Scientist: A loop arginine stands out at this site on the Rieske (2Fe-2S) region from Rhodospirillum rubrum, with several antibody residues gathered around it.

The target is: MAAARSVQALCALADLGDPGARGLRVSDGDGLPLRLVVVRRGQGVFGYVNSCPHNHIPLDFRPDDFFDLDHRYIQCATHGALFLIDSGLCVEGPCKGDRLRPIALSVRDGIVFGEIP

The starting antibody Fv is: VH: DVQLQESGPSLVKPSQTLSLTCSVTGDSITSDYWSWIRKFPGNRLEYMGYVNYDGSTYYNPSLKSRISITRDTSKNQYYLDLNSVTTEDTATYYCANSSLAYWGQGTLVTVSA VL: DIVLTQSPATLSVTPGNSVSLSCRASQSIHDVLHWYQQKSHESPRLLIKYAITRLSGIPSRFSGSGSGTDFTLSINSVETEDFGMYFCQQGLTKNYTFGGGTKLEIK

Co-folded model of the target and the binder:
């Protein structure tokens, strides 16, 4: 089993709307690029790898456009799949029952940190 | 507009296989996943399963060994086979799209000796 | 399986009055709950998706509320065409489940 090896500062909490989402690019433990999304809703912040479980394409065509029209779900722009914000579970679309890959987040002194694998 | 229509026998004998066809117009069956639902006497609805755009399937565990959902993309049709039926399988059978927004008209199937 | 319990089983109402129909889930389903109307000899008709979102063409007298485990369908000023069966359905899991239904009938 592999433990998380790198905790990186991702963004300021104040720079996220409520609800809000931001796409980020970081390097993983092997130096390879990794696309992330950070989502804020109310008291919660949630992190995921920005890759649809169905086809491994990023969720957003337009940068940082990660929500459905009502801002209640994370939405894949390619196939319209809907994911629960707080778990990444797919509830509509071809990958129903699959999940976005989670990234553990923490908030310290107004900064969102992620445990990058 | 998507339209769905069920067809098949209205009477099936116990132990036989119930076989139904859903004909889809207004959309290709490769663009969505497609469901079967049944309504028992007494207004109880049961989701039976689906066939996905790539031919993969999901089946309600309560039906797992008896159900098969297949498709023919050249005819734009998908099918329900329910094996070894009993009188408890008497119901109105519906086909529907993935979101259950478009339903066929339903077909009553009676299982009786 | 996620069990949906609808209450009451039957509602008798005079046209013009308002009603509320309850659907309770055995565990949280977030807001992934859908409401259907089914009249005699017709197929189910989707009214409300994701707890609150009314489909195009559904009269504004229909509204949905709730999240988690407790959900309500409200019909403001019931009309004669509204009588029939109402079902809730959870879409959280692949094995969709339905409530037992509420029959709305004329008083």
């Amino acid at each position: 089993m592999a433990a998380a090896r790198s905790v990186q500062a991702l963004c300021a909490l104040a720079d996220l709307g409520d609800p809000g989402a931001r796409g980020l690019r970081v390097s993983d433990g092997d130096g390879l690029p990794l696309r992330l999304v950070v989502v804020r809703r109310g008291q919660g912040v949630f992190g995921y790898v920005n890759s649809c479980p169905h086809n491994h394409i990023p969720l957003d065509f337009r940068p940082d456009d990660f929500f459905d029209l009502d801002h209640r779900y994370i939405q894949c722009a390619t196939h319209g799949a809907l994911f629960l914000i707080d778990s990444g579970l797919c509830v509509e679309g071809p990958c129903k029952g699959d999940r976005l890959r989670p990234i553990a987040l923490s908030v310290r002194d107004g900064i969102v940190f992620g445990e990058i694998p | 507009d998507v339209q769905l229509q069920e067809s098949g026998p209205s009477l099936v004998k116990p132990s036989q296989t119930l076989s139904l066809t859903c004909s889809v117009t207004g959309d290709s069956i490769t663009s969505d996943y497609w469901s079967w639902i049944r309504k028992f006497p007494g207004n109880r609805l049961e989701y039976m399963g689906y066939v996905n755009y790539d031919g993969s399937t999901y089946y309600n565990p309560s039906l797992k060994s008896r159900i098969s959902i297949t498709r023919d993309t050249s005819k734009n049709q998908y099918y329900l086979d329910l094996n070894s039926v009993t009188t408890e399988d008497t119901a109105t059978y519906y086909c529907a799209n993935s979101s259950l927004a478009y339903w066929g008209q339903g077909t009553l199937v009676t299982v009786s000796a | 399986d996620i069990v949906l319990t609808q209450s009451p089983a039957t509602l008798s109402v005079t046209p013009g009055n308002s009603v509320s129909l309850s659907c309770r889930a055995s565990q949280s389903i977030h807001d992934v709950l859908h409401w259907y109307q089914q009249k005699s000899h017709e197929s189910p008709r989707l009214l409300i998706k994701y707890a609150i979102t009314r489909l195009s063409g559904i009269p504004s007298r229909f509204s949905g509320s709730g999240s988690g485990t407790d959900f309500t369908l409200s019909i403001n000023s019931v009309e004669t065409e509204d009588f029939g069966m109402y079902f809730c359905q959870q879409g959280l899991t692949k094995n969709y489940t339905f409530g037992g239904g509420t029959k709305l009938e004329i008083k």

Colleague: That is target R72, numbering each chain sequentially. All structures and binding outcomes here are computed, not measured.

Scientist: The first candidate has VL D to S at position 31 and G to K at position 91. D31 salt-bridges target R72 and hydrogen-bonds to Y73, while VL G91 makes a backbone hydrogen bond with target K96. Tell me if this compromises binding.

Colleague: Yes, severely, in the prediction. No reliable pose emerges. Losing the salt bridge or placing a lysine beside target K96 could each be responsible.

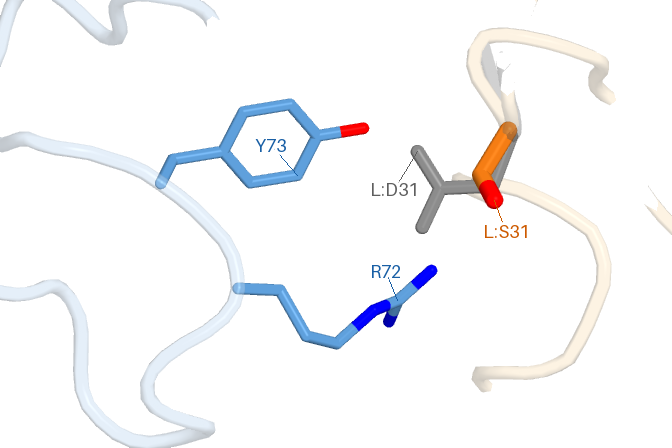
VL D to S at position 31, overlaid on the earlier pose near target R72 and Y73, with the old side chain gray, the new orange and the target blue. In every panel, a dashed line is a polar contact in that particular model; the text follows the consensus of the predictions, so the two can differ.

Scientist: Is VH D to T at position 32, where the aspartate has no steady contact, a gain or a loss?

Colleague: A predicted gain, and it carries forward. Threonine only grazes target G93 and P94, while VL D31 now also rests against target Y73. An uncharged residue may suit this nonpolar stretch better.

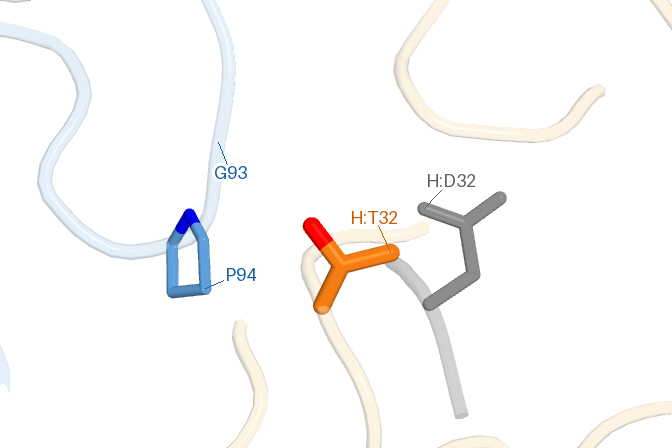
VH D to T at position 32, with target G93 and P94.

Scientist: Take VL V to I at position 32 and I to L at position 52, which contact target V91 and R72 respectively. Tighter or looser than the best design so far?

Colleague: Looser, as modelled. VL I32 reaches target Y73 as well as V91, but VL L52 nearly loses R72. That loss may outweigh the added contact.

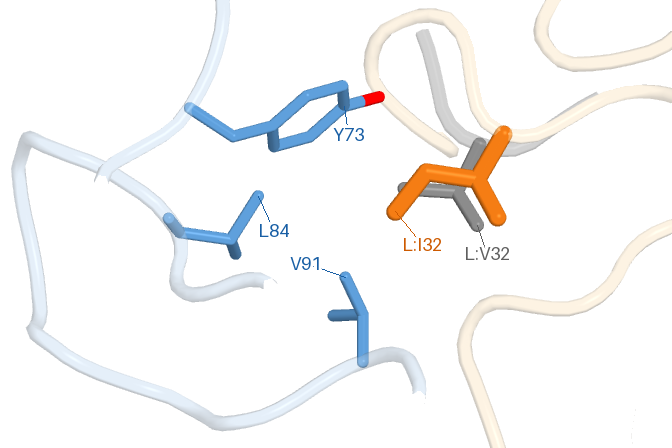
VL V to I at position 32, with target Y73, L84 and V91.

Scientist: Now VL I to L at position 52 comes with K to R at position 94. The isoleucine lies against target R72, and the lysine brushes target K96 and G97. Does binding improve?

Colleague: No, predicted binding declines sharply, with no dependable pose. Leucine appears in both this setback and the previous one, but neither isolates it.

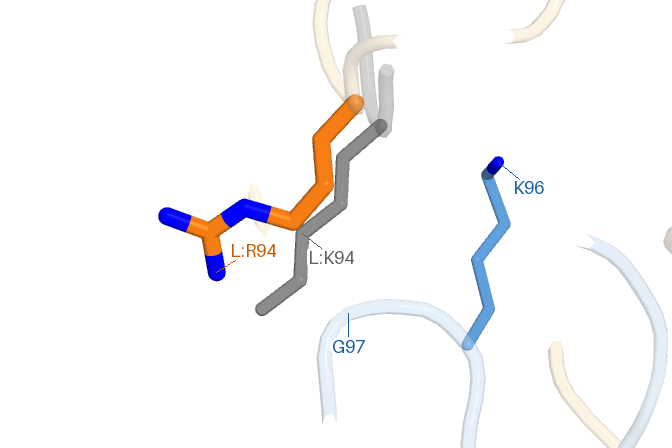
VL K to R at position 94, with target K96 and G97.

Scientist: VL Y50 hydrogen-bonds to target R72 and E92 and lies against Y73 and L82; VL Y96 leans on target K96. With Y to I at position 50 and Y to N at position 96, would binding get stronger?

Colleague: No, it is expected to stay about the same, so neither is kept. VL I50 holds target R72 and Y73 but loses L82 and E92. VL N96 and T93 gain hydrogen bonds to target K96, perhaps compensating.

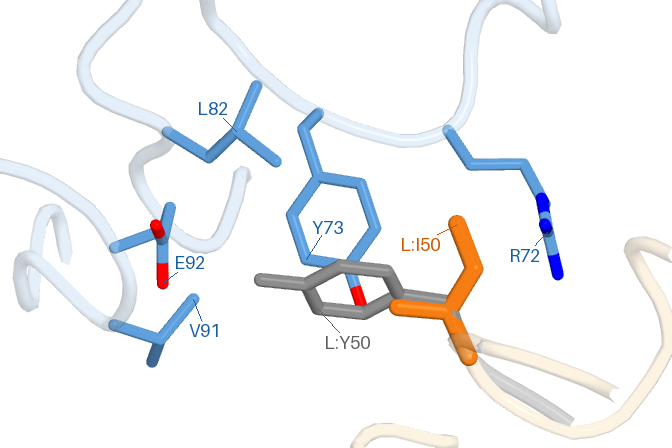
VL Y to I at position 50, with target R72, Y73, L82, V91 and E92.

Scientist: Tell me if VH N to Q at position 52, with VL D to N at position 31, compromises binding. The asparagine hydrogen-bonds to target P94's backbone, and the aspartate engages target R72 and Y73.

Colleague: Yes, predicted binding drops steeply, leaving no convincing pose. Removing the VL charge forfeits a salt bridge, and the longer glutamine may misplace its amide.

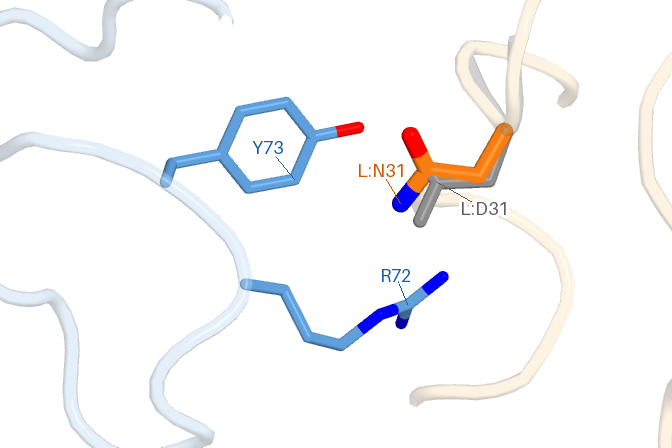
VL D to N at position 31, overlaid on the earlier pose near target R72 and Y73.

Scientist: Is VH Y to D at position 53, with VL I to V at position 52, a gain or a loss? The tyrosine covers target H54 and P94, and the isoleucine meets target R72.

Colleague: A large predicted loss, without a trustworthy pose. Both side chains shrink, so lost packing is a plausible cause.

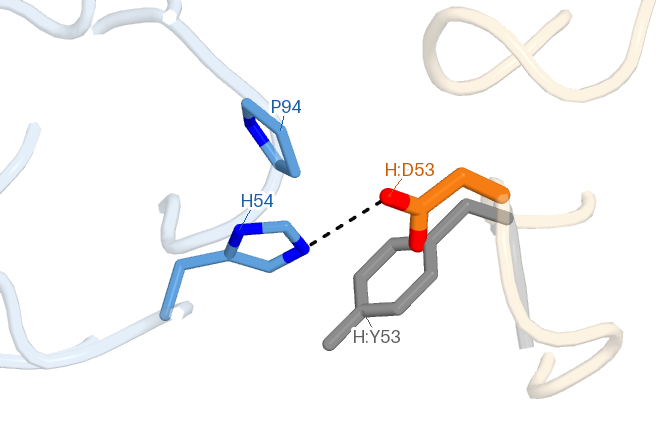
VH Y to D at position 53, with target H54 and P94.

Scientist: VL H30 sits against target L84, and VL V32 against target V91. Is H to N at position 30, with V to F at position 32, tighter or looser?

Colleague: Far looser in the prediction, and the pose is unresolved. Phenylalanine may crowd the strand residues, or asparagine may cover the leucine poorly.

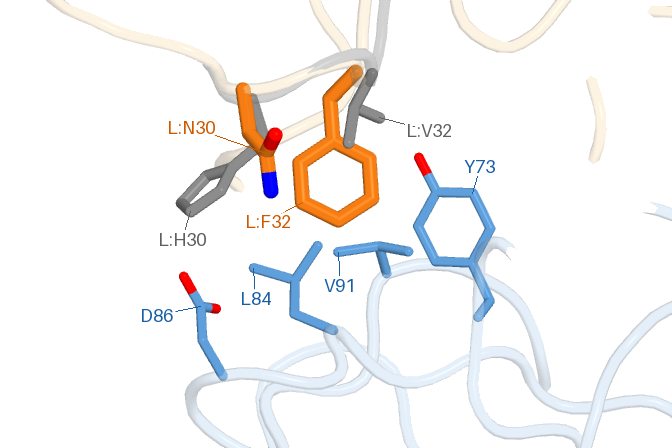
VL H to N at position 30 and V to F at position 32, overlaid on the earlier pose near target Y73, L84, D86 and V91.

Scientist: Does VL Y to H at position 50 alone improve binding? That tyrosine spans target R72, Y73, L82 and E92.

Colleague: No, computed binding declines. Histidine keeps both hydrogen bonds and touches target Y73, but misses L82, and VL D31 stops packing against target Y73. Hydrogen bonds alone seem unable to replace the nonpolar contact.

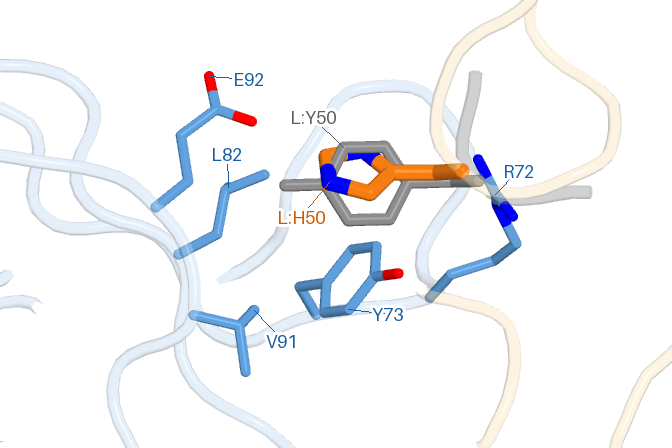
VL Y to H at position 50, with target R72, Y73, L82, V91 and E92.

Scientist: If the binder carried VL I to F at position 52, where isoleucine meets target R72, would binding get stronger?

Colleague: No, predicted binding is about level, so isoleucine stays. The ring lies against the same arginine and finds no new partner.

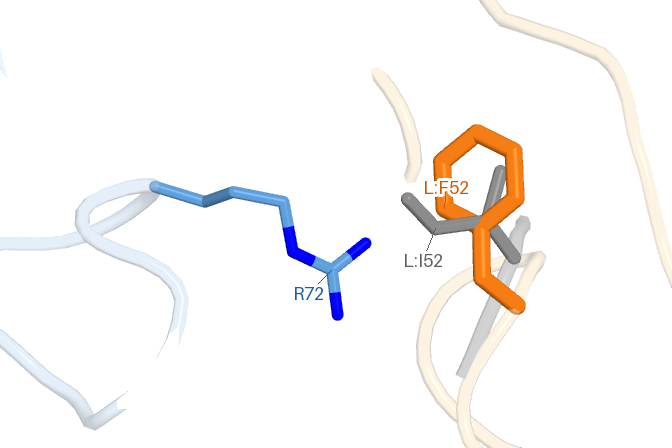
VL I to F at position 52, with target R72.

Scientist: Tell me if VH Y to W at position 53, with VL L to W at position 92, compromises binding. The tyrosine covers target H54 and P94; the leucine skims target L84, L89, V91 and K96.

Colleague: Yes, heavily, as modelled, and no credible pose remains. Either tryptophan may be too bulky.

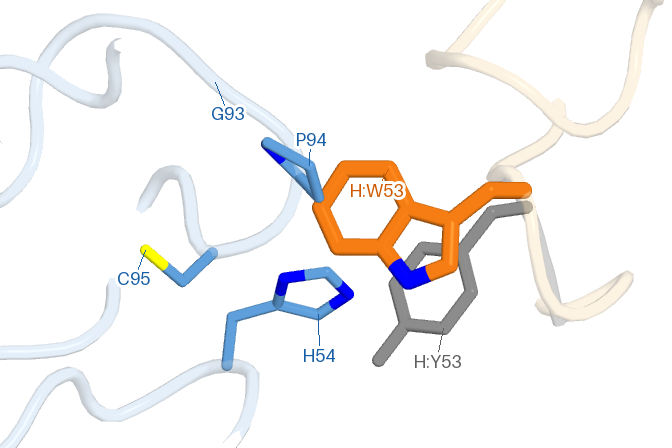
VH Y to W at position 53, overlaid on the earlier pose near target H54, G93, P94 and C95.

Scientist: Consider VH Y to F at position 33 with VL I to F at position 52. The old residues rest on target K96 and R72 respectively. Gain or loss?

Colleague: A predicted gain, and both carry forward. The contacts are unchanged and don't explain it. Since the VL mutation alone is neutral, removing the VH hydroxyl probably helps, by itself or in combination.

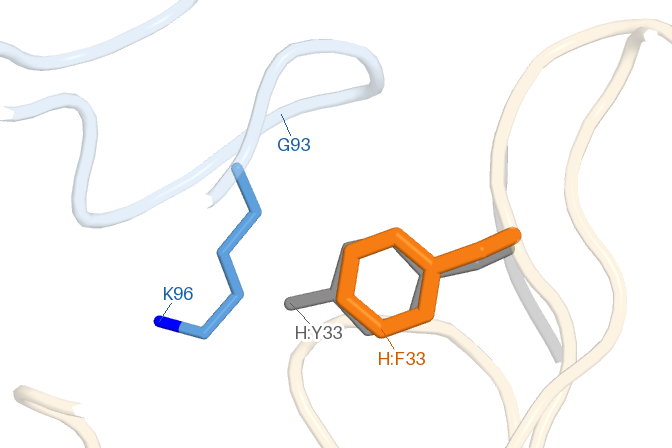
VH Y to F at position 33, with target G93 and K96.

Scientist: Next is VH F to M at position 33, against target K96, with VL Y to G at position 50, against target R72, Y73, L82 and E92. Tighter or looser than the best design so far?

Colleague: Looser, by prediction. Methionine still meets target K96, but glycine keeps only the backbone bond to R72. VL K49, T53 and T93 gain polar contacts with target E92, D70 and K96 respectively, apparently too little to replace the ring.

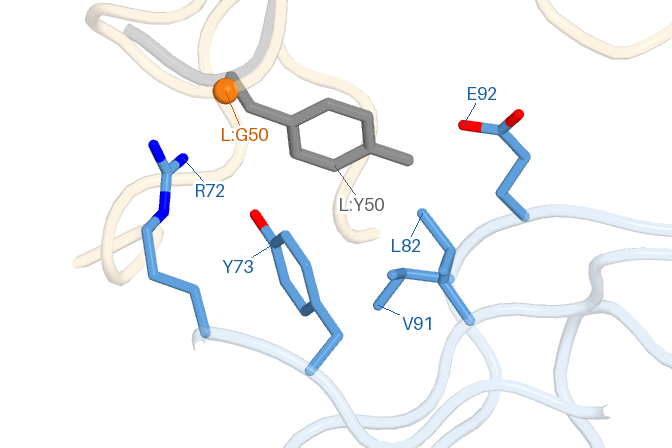
VL Y to G at position 50, with target R72, Y73, L82, V91 and E92.

Scientist: Does VL K to R at position 94, with Y to D at position 96, improve binding? The lysine grazes target K96 and G97, and the tyrosine leans on target K96.

Colleague: Yes, predicted binding improves, and both are kept. VL R94 hydrogen-bonds to target K96's backbone, lies against G97 and salt-bridges D98. VL D96 salt-bridges target K96. Matching the loop's charges likely helps, though the credit can't be divided.

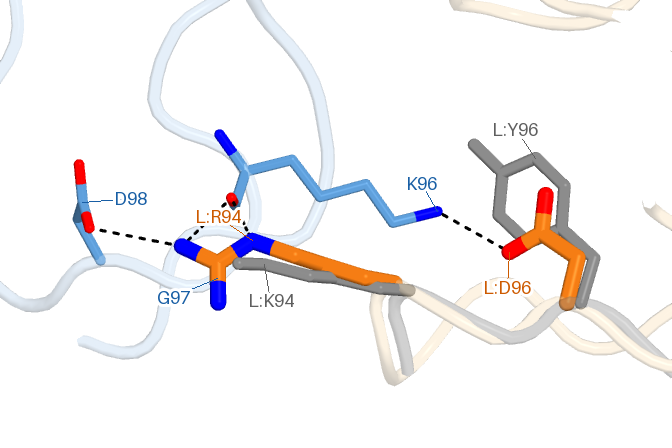
VL K to R at position 94 and Y to D at position 96, with target K96, G97 and D98.

Scientist: VH F33 now contacts target G93 and K96, and VL Y50 still spans target R72, Y73, L82 and E92. With F to L at position 33 and Y to W at position 50, would binding get stronger?

Colleague: No, it is expected to weaken. Leucine only skims its partners. Tryptophan adds contact with target V91 but loses the hydrogen bond to E92. Either loss could matter.

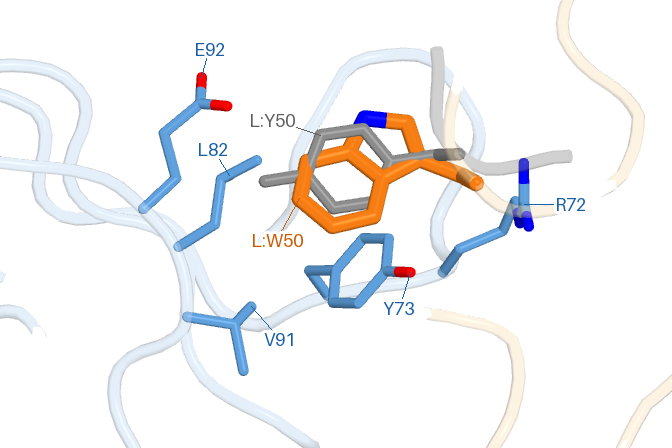
VL Y to W at position 50, with target R72, Y73, L82, V91 and E92.

Scientist: Tell me if VH T to D at position 32, with VL R to K at position 94, compromises binding. The threonine brushes target G93 and P94, and the arginine engages target K96, G97 and D98.

Colleague: Yes, predicted binding weakens. Aspartate makes the same light contacts, while lysine retains only target G97. The lost salt bridge and hydrogen bond probably matter, but this also undoes the earlier VH gain.

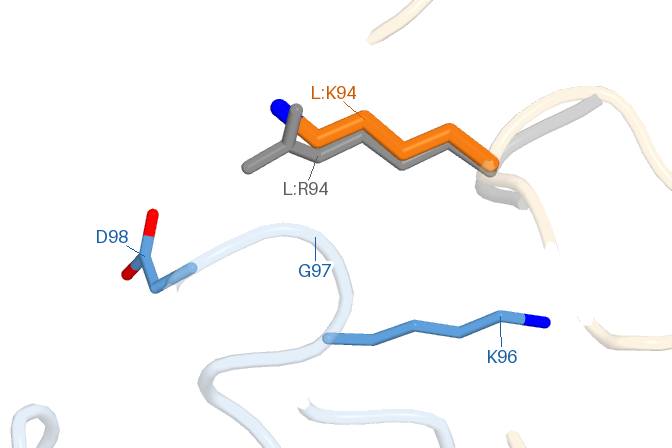
VL R to K at position 94, with target K96, G97 and D98.

Scientist: Which design is best overall?

Colleague: The one with VH T32 and F33 and VL F52, R94 and D96. It is predicted to bind far better than the start, with moderate confidence in the interface.

Its sequence is: VH: DVQLQESGPSLVKPSQTLSLTCSVTGDSITSTFWSWIRKFPGNRLEYMGYVNYDGSTYYNPSLKSRISITRDTSKNQYYLDLNSVTTEDTATYYCANSSLAYWGQGTLVTVSA VL: DIVLTQSPATLSVTPGNSVSLSCRASQSIHDVLHWYQQKSHESPRLLIKYAFTRLSGIPSRFSGSGSGTDFTLSINSVETEDFGMYFCQQGLTRNDTFGGGTKLEIK

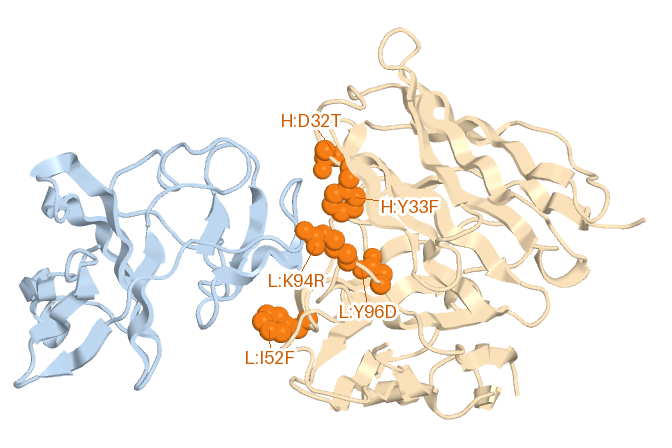
The final complex, with the target pale blue, the binder pale orange and side chains differing from the start as orange spheres.

Scientist: What does this target want from a binder?

Colleague: The predictions favor matched charges around a nonpolar middle. That means aspartates at VL 31 and 96 for target R72 and K96, and arginine at VL 94 for target D98. VL Y50 combines packing on target Y73 and L82 with a hydrogen bond to E92, while isoleucine or phenylalanine at VL 52 suits target R72. Along the target's G93 to K96 loop, they favor VH T32 and F33, keeping N52 for its bond to the loop's backbone and Y53 for its packing.

They disfavor histidine or glycine at VL 50, leucine at VL 52, uncharged residues at VL 31, and bulkier residues at VL 32, 91 or 92 or VH 53. Most of those warnings come from paired mutations, so the individual culprits remain uncertain.